Substitutions in a nanobody designed against a Gemmatimonadota CSD protein

The starting design was a 119-residue nanobody that lay with its CDR3 along an exposed strand of the target, a CSD (cold-shock domain) protein from Gemmatimonadota. Every binding effect described here, like every structure, was computed rather than measured.

Target: MSQSKRPDDLAREAAGEPPQPIGTVATRIGTVKYWREEKGYGAIASDATAPWDIWCHFMHIAEMPGFRSLEPGQRVDVEYIRMDQESFRFIATRVRRLDAA

Starting nanobody: QVQLVESGGGLVQAGGSLRLSCAASGSIDEIITMGWYRQAPGKQRELVATITIGVGIKYADSVKGRFTISRDNAKNTVYLQMNSLKPEDTAVYYCRHFIIVGRTLWLYWGQGTQVTVSS

Modelled complex:
């Protein structure tokens, strides 16, 4: 009966308590799976998060002058957080393209 | 230090409207998710609505079409417009945010604001 209180369940019970650390930003190599240019977001696949993708908004693309976008197949350094809430799993907080050079 | 300050609760007749606000202040690197939860007497706290930066909005089925969540990024403030209120919406409403401070994701709760819907 006491099995598997998830962090989300504990958070739901903790209203009015001090802030709770959920986790730290993780960093991995990923590959852009798709990019919706009109929407400004896409998905990054990584072995560390499989089978779930890491969601990336253009605001979090680092080291890119001008219009920020990614292309399918592009390798990236991705910093991300786990979000075990609301059907989301992972969200990128910083994405840097890996140069071919 | 991060603080969440809620406002806008109160007593309202069934069919009425209220607008809740939750302002976040302090040393914040990024607010990833802003959300509203509620807890009625004798019940578990439940999701009402969330908005995640760049991802979108989610609502509990019981409030779809009646409640609207929105955020003002310049003010780090989330709103919940509650229309067509029903007695079963009576609860303490809490804002809950996931916020990056430093390299750590933190969960913050507000203190709650009472919403009472009378028949």
């Amino acid at each position: 009966m006491s099995q598997s209180k998830r962090p989300d369940d504990l958070a739901r019970e903790a209203a009015g308590e001090p802030p709770q650390p959920i986790g730290t930003v993780a960093t991995r190599i990923g590959t852009v799976k798709y990019w919706r240019e009109e929407k400004g977001y896409g998905a990054i696949a990584s072995d560390a998060t499989a089978p779930w993708d890491i969601w990336c908004h253009f605001m979090h693309i680092a080291e890119m002058p001008g219009f920020r976008s990614l292309e399918p197949g592009q390798r990236v350094d991705v910093e991300y957080i786990r979000m075990d809430q609301e059907s989301f799993r992972f969200i990128a907080t910083r994405v840097r393209r890996l140069d071919a050079a | 230090q991060v603080q969440l300050v809620e406002s806008g609760g109160g007593l309202v007749q069934a069919g009425g409207s209220l607008r809740l606000s939750c302002a976040a202040s302090g040393s914040i690197d990024e607010i990833i998710t802003m959300g509203w939860y509620r807890q009625a007497p004798g019940k578990q706290r439940e999701l009402v609505a969330t908005i995640t930066i760049g991802v979108g909005i989610k609502y509990a089925d019981s409030v779809k079409g009646r409640f609207t969540i929105s955020r003002d990024n310049a003010k780090n403030t989330v709103y919940l417009q509650m229309n067509s209120l029903k007695p079963e919406d009576t609860a303490v409403y809490y804002c809950r945010h996931f916020i990056i401070v430093g390299r750590t994701l933190w969960l913050y709760w507000g203190q709650g604001t009472q919403v009472t819907v009378s028949s």

Numbering runs sequentially along each chain, with no antibody scheme. The backbone of CDR3 hydrogen-bonded to the target's Q20, I22, G23 and V25, while its side chains covered the surface from P19 to I22 and reached I81, M83 and T93. CDR1 met the target's H60, CDR2 met its W55, and framework residues rested on the helix around A15. Each step altered the incumbent, meaning the best design so far, and was judged against it.

Step 1 was L105→D/Y108→I, both in CDR3. L105 had paired its backbone with the target's I22 and G23 and packed on I22 and I81, while Y108 had rested on P19. Predicted affinity was far lower, and the model could not place the nanobody reliably. Burying a carboxylate between isoleucines would be costly, though the two substitutions were not tested separately.

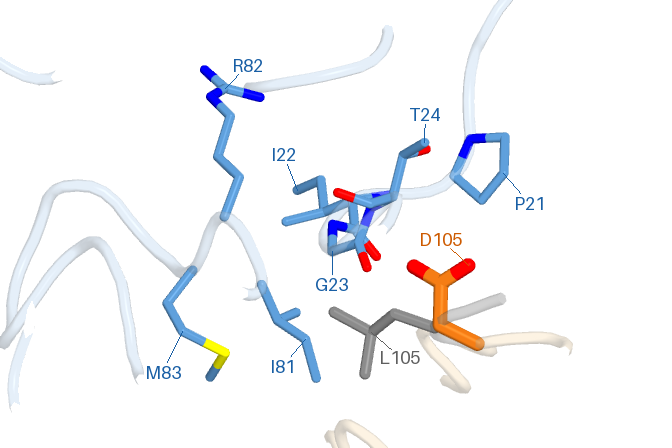
L105→D near the target's I22, G23 and I81, with the old side chain in gray, the new one in orange and target residues in blue. Here and below, any dashes link polar atoms that lie close in one sampled model; some don't hold up in repeat predictions, and the text doesn't count them.

Step 2 tried L107→F, at a CDR3 leucine that made a backbone hydrogen bond with the target's Q20 and leaned on I22. The variant ranked far lower. No dependable pose emerged, but a rigid ring may be too bulky where the two backbones run so close.

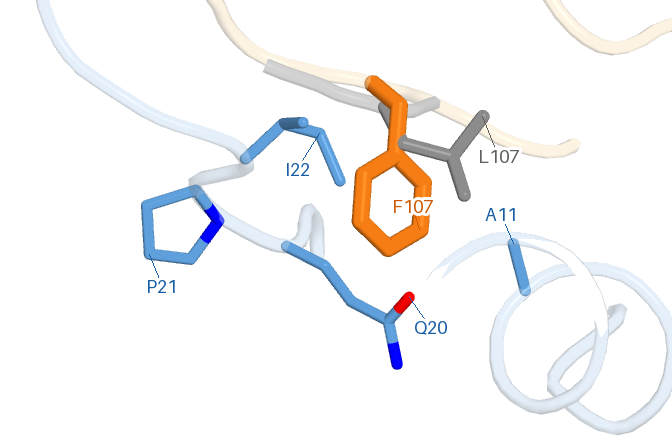
L107→F laid onto the earlier pose, beside the target's Q20, P21 and I22.

Step 3 combined F98→H/W106→E in CDR3. F98 had touched the target's I22, M83 and Q85, and W106 had spanned P19, Q20 and P21. By the model, this design was much less likely to bind, and its placement was uncertain. Both substitutions made the contact surface more polar, and their effects could not be separated.

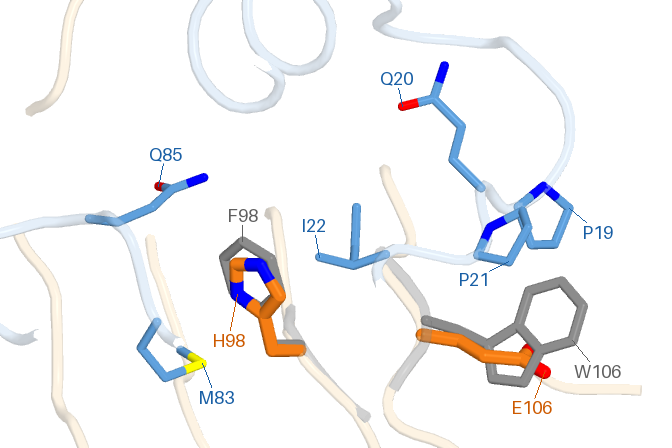
F98→H/W106→E laid onto the earlier pose, with the target's P19 to I22, M83 and Q85.

In step 4, W106→V altered that same tryptophan over the target's P19 to P21, this time alone. Predicted binding was reduced, with no trustworthy pose. Proline rings stack well against aromatic faces, and valine, though hydrophobic, probably could not cover the same area.

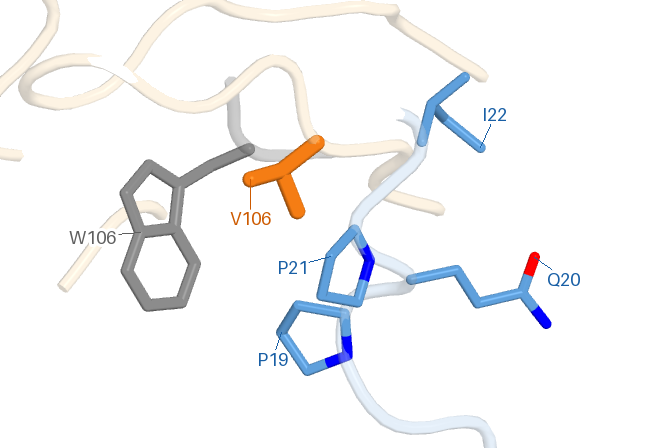
W106→V beside the target's P19, Q20 and P21.

Step 5 moved to CDR1 with E30→I, replacing a glutamate that packed against the target's H60 and hydrogen-bonded to it. The design ranked lower and had no well-defined position on the target. Isoleucine has no polar tip, which plausibly made it a poor partner at this edge of the site.

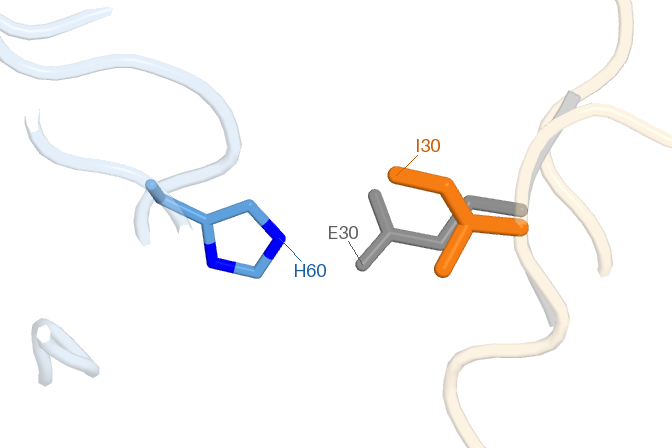
E30→I laid onto the earlier pose, near the target's H60.

Step 6 was T104→F, where the CDR3 threonine sat against the target's P21. Predicted affinity decreased. The pose was too uncertain to read contacts from, although a phenyl ring might have crowded the neighboring backbone pairing.

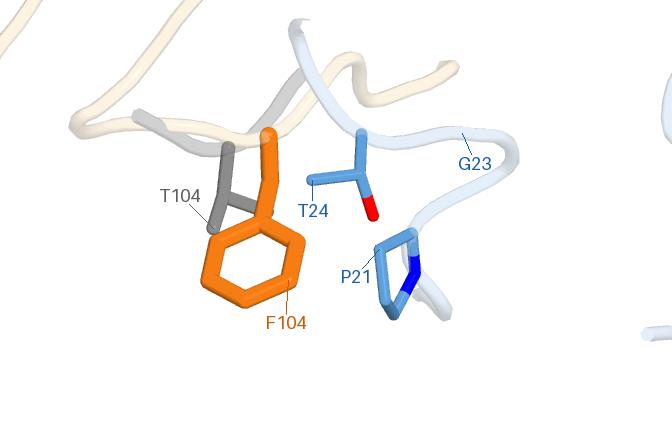
T104→F near the target's P21, G23 and T24.

Step 7 made Y108→D at the tyrosine lying on the target's P19. Predicted binding was sharply reduced, and the model settled on no clear arrangement. Aspartate offers a proline little nonpolar surface, and it may also have been repelled by the target's nearby E17.

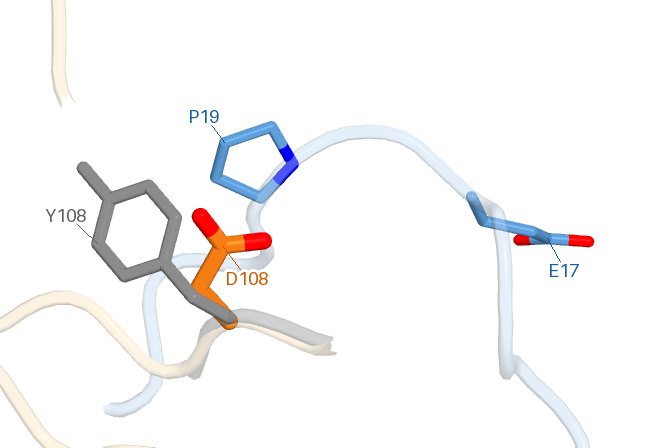
Y108→D laid onto the earlier pose, with the target's E17 and P19.

Step 8, R96→E, reversed the charge of a residue at the base of CDR3 that hydrogen-bonded to the target's Q85. Predicted affinity fell a long way, again without a reliable pose. Losing that bond and bringing negative charge toward the target's D8 and E86 could both have contributed.

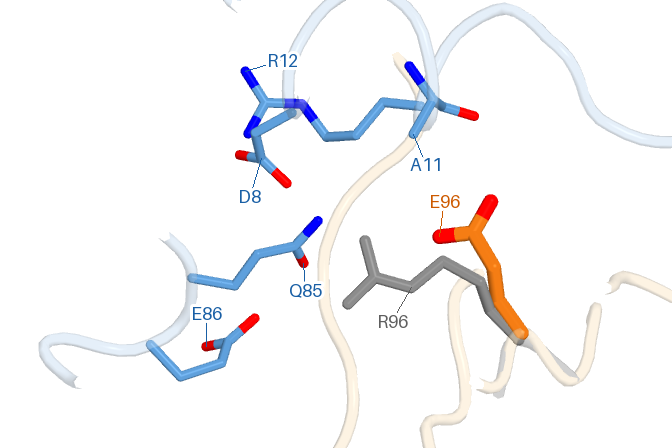
R96→E laid onto the earlier pose, among the target's D8, R12, Q85 and E86.

Step 9 tried T52→F in CDR2, where threonine only grazed the target's I91. The model rated the variant less likely to bind and could not position it with confidence. A light contact need not mean there is an empty pocket, and the ring may simply have lacked room.

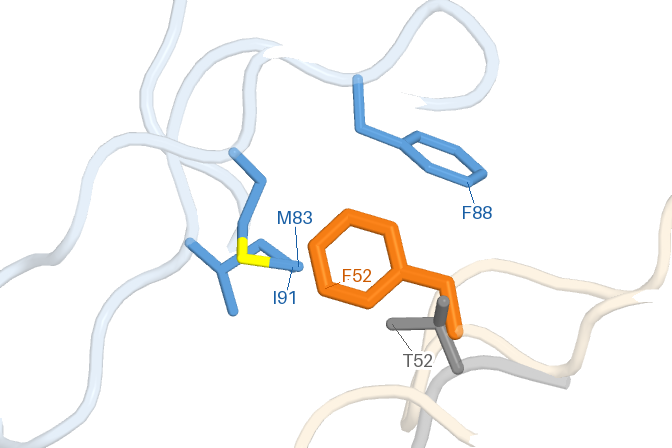
T52→F laid onto the earlier pose, near the target's M83, F88 and I91.

Step 10 paired E30→R/R103→S. E30 had been bonded to the target's H60, and R103 in CDR3 had both packed on V25 and paired with its backbone. Predicted affinity increased, and this design became the incumbent. The pose shifted, with R30 forming a salt bridge to the target's E79 and packing on R94 despite their like charges. S103 kept only the backbone bond. Elsewhere, the binder's R45 gained a salt bridge to E17, I53 a backbone bond to H60 and I32 a contact with T93, while I32 left M83 and W109 left A14 and A15. The E79 bridge was a plausible cause, but this step alone could not assign credit.

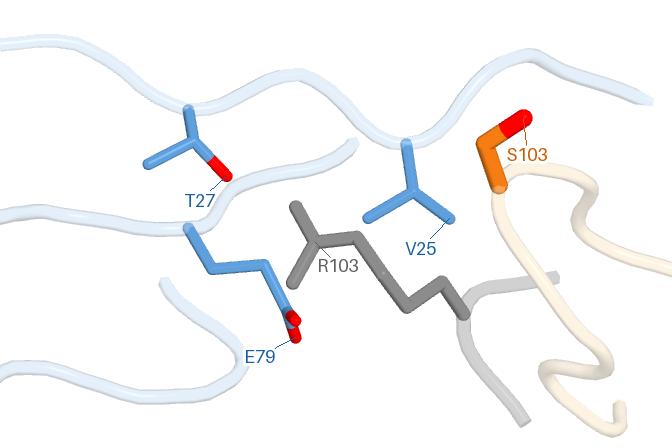
R103→S with the target's V25, T27 and E79.

Step 11 shrank two aromatics through F98→V/Y108→A. F98 was by then packing on the target's I22 and M83, and Y108 on P19. Predicted binding was essentially unchanged, so the incumbent stayed. V98 scarcely reached I22, but A108 still touched P19. The binder's T52 and V55 picked up M83 and I91 respectively, while R45 and W109 lost E17. Neither ring seemed essential in this pose, suggesting that the trouble with aspartate at 108 had been its charge more than its size.

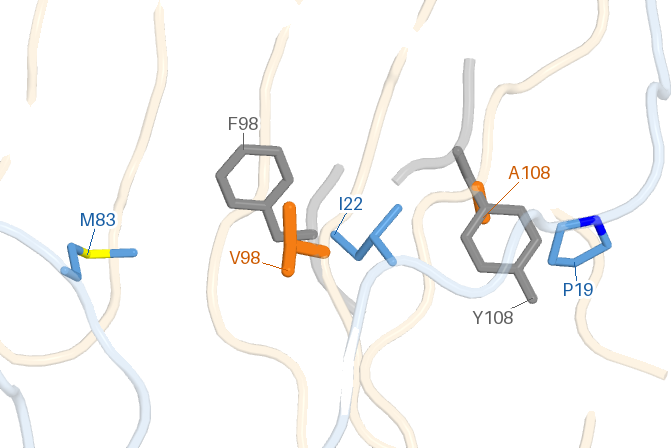
F98→V/Y108→A against the target's P19, I22 and M83.

Step 12 was G54→N/F98→W. The CDR2 glycine had a backbone hydrogen bond to the target's W55, and F98 lay on I22 and M83. This variant ranked lower. W98 kept both partners, but the pose moved, N54 made no lasting contact, and I53 lost its bond to H60. The loop may need glycine's backbone freedom, although the larger ring at 98 could also have displaced it.

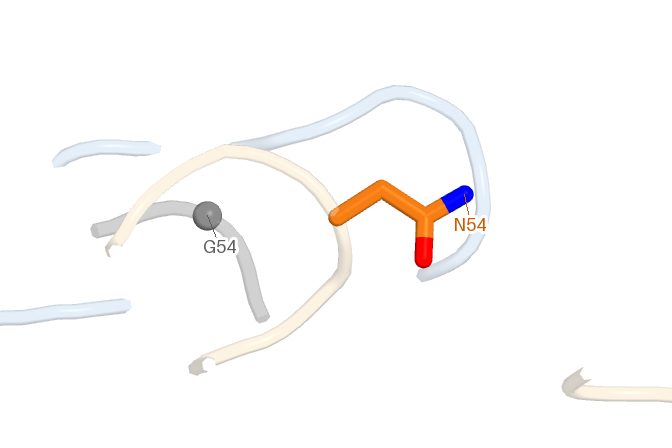
G54→N with the old binder laid onto the new pose and no target residue close enough to be drawn.

Step 13 brought V55→A/L107→T. The binder's V55 in CDR2 had packed on the target's Q85, and L107 on I22 beside its backbone bond to Q20. Predicted affinity was lower. A55 only brushed Q85, whereas T107 kept the backbone bond and touched Q20 and I22. The binder's L105 lost its packing on G23, and R30 gained a bond to the T93 backbone. Reduced hydrophobic bulk at either site could account for the drop.

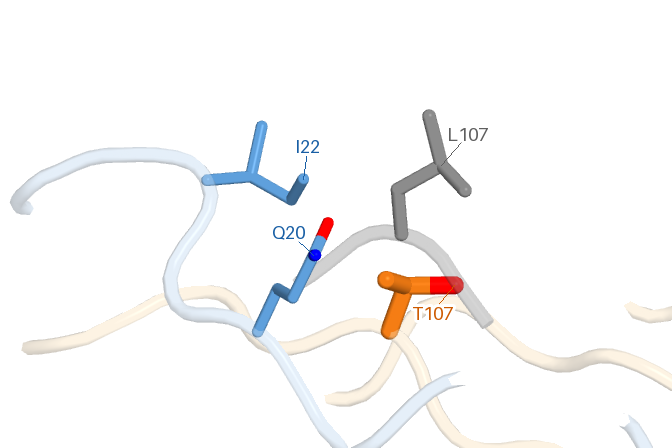
L107→T beside the target's Q20 and I22.

Step 14 put T104→N at the threonine against the target's P21. The result was less likely to bind, by the model. N104 still touched P21, but the pose shifted, taking the binder's R45 and W109 off E17 and bringing V55 onto I91. Threonine's beta branch favors an extended backbone, which might explain why both phenylalanine and asparagine did worse.

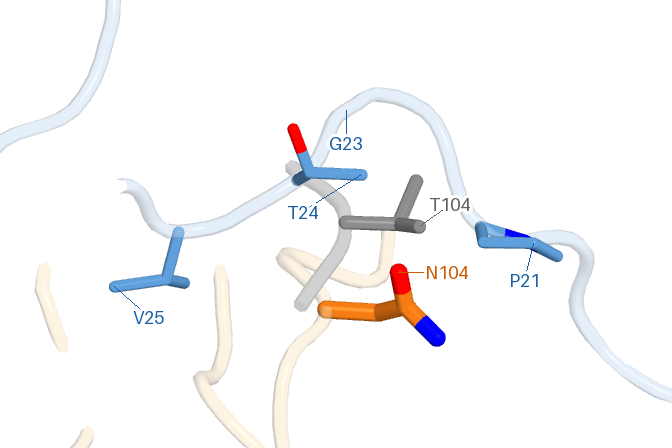
T104→N near the target's P21, G23, T24 and V25.

Step 15 was F98→K alone, at the ring packed on the target's I22 and M83. Predicted binding improved, making this the new incumbent. K98 kept I22 and let go of M83, while the binder's I53 gained M59. Lysine's flexible stem can pack on an isoleucine while its charged tip stays in water, but no new salt bridge appeared, and the contacts did not clearly explain the gain.

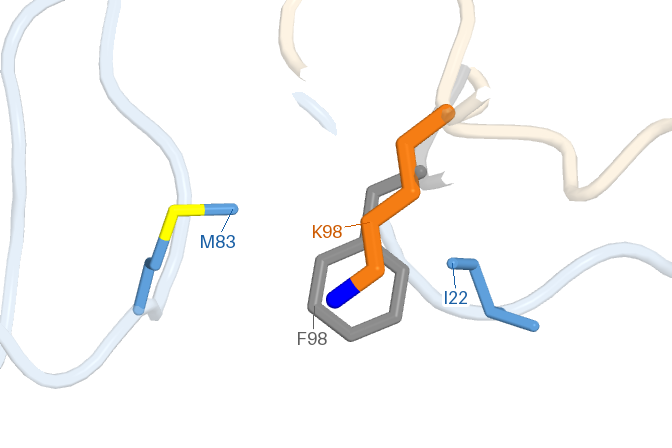
F98→K with the target's I22 and M83.

Step 16 tried I53→T in CDR2, where isoleucine packed on the target's M59 and H60 and bonded to H60 through its backbone. The variant ranked about level with the incumbent, which was retained. T53 kept its H60 contacts but lost M59. The binder's G54 lost its bond to W55, and framework Y94 gained A14. Packing on M59 evidently added little.

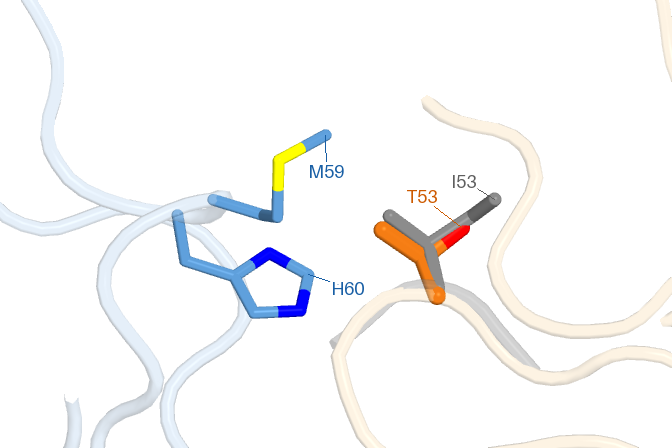
I53→T beside the target's M59 and H60.

Step 17, S103→R, restored the original residue where serine paired with the target's V25 backbone. Predicted affinity hardly moved, and serine stayed. R103 made the same backbone bond, so the side chain appeared to matter little. That pointed to E30→R as the likely source of the gain in step 10.

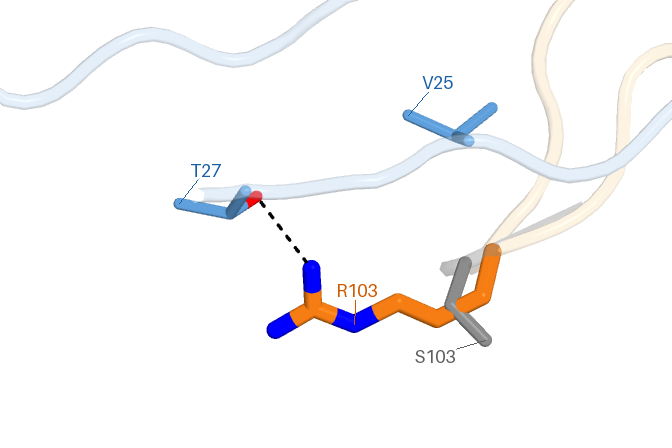
S103→R with the target's V25 and T27.

Step 18 trimmed CDR1 with I32→V, at a residue then touching the target's I81, M83 and T93. The design ranked higher and replaced the incumbent. V32 touched only I81 and the binder's I53 lost M59, but R30 now packed on E79 as well as bridging to it. Removing one carbon may have let the loop settle closer to that glutamate.

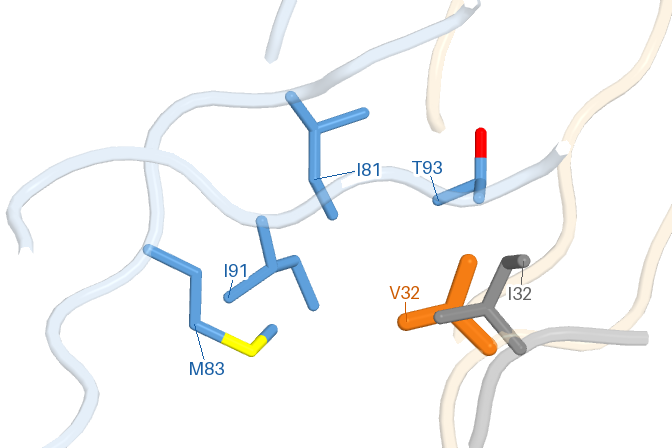
I32→V among the target's I81, M83, I91 and T93.

Step 19 combined T52→L/I100→M. T52 had only skimmed the target's M83, and I100 in CDR3 had packed on V25 and T93. Predicted affinity was much lower. L52 reached Q85 and I91, while M100 kept V25 but lost T93. The binder's I53 regained M59 but lost its bond to H60, V55 came off Q85, and R30 no longer packed on E79. As with phenylalanine earlier, extra bulk at 52 may have dislodged CDR2, though M100 could share the blame.

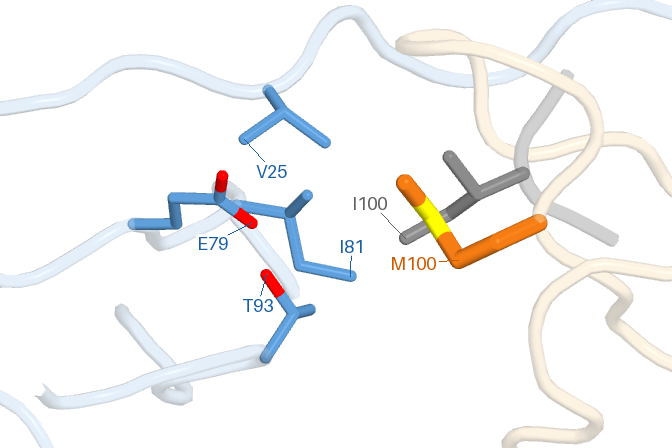
I100→M with the target's V25, E79, I81 and T93.

The best design overall was the one from step 18, carrying E30→R/I32→V/F98→K/R103→S. It ranked far higher than the start, and its predicted interface was confident.

Final nanobody: QVQLVESGGGLVQAGGSLRLSCAASGSIDRIVTMGWYRQAPGKQRELVATITIGVGIKYADSVKGRFTISRDNAKNTVYLQMNSLKPEDTAVYYCRHKIIVGSTLWLYWGQGTQVTVSS

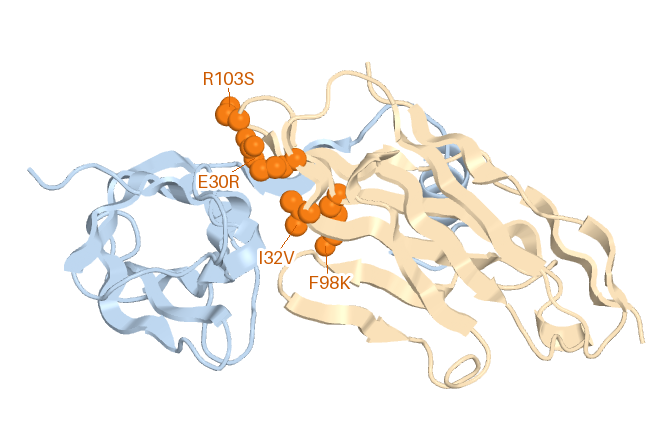
The final complex, with the target in pale blue, the binder in pale orange and side chains that differ from the start as orange spheres.

The predictions favor a binder whose CDR3 pairs its backbone with the target's Q20 to V25 through positions 103, 105 and 107. Along that stretch they favor threonine at 104, leucines at 105 and 107 against the target's I22, and a broad tryptophan at 106 over its prolines, while 103 accepts serine or arginine. Around that core they favor arginine at 30 facing the target's E79, a compact valine at 32 on I81, and lysine at 98 on I22. Isoleucine at 100 and glycine at 54 also look worth keeping, though each was only changed alongside another residue.

The substitutions to avoid, by the same predictions, are acids at binder positions 96 and 108, and probably at 105 and 106, along with bulky groups at 52 and aromatic rings at 104 and 107. On this target, modelled binding seemed to depend more on a well-seated strand and a well-placed charge than on adding hydrophobic contact.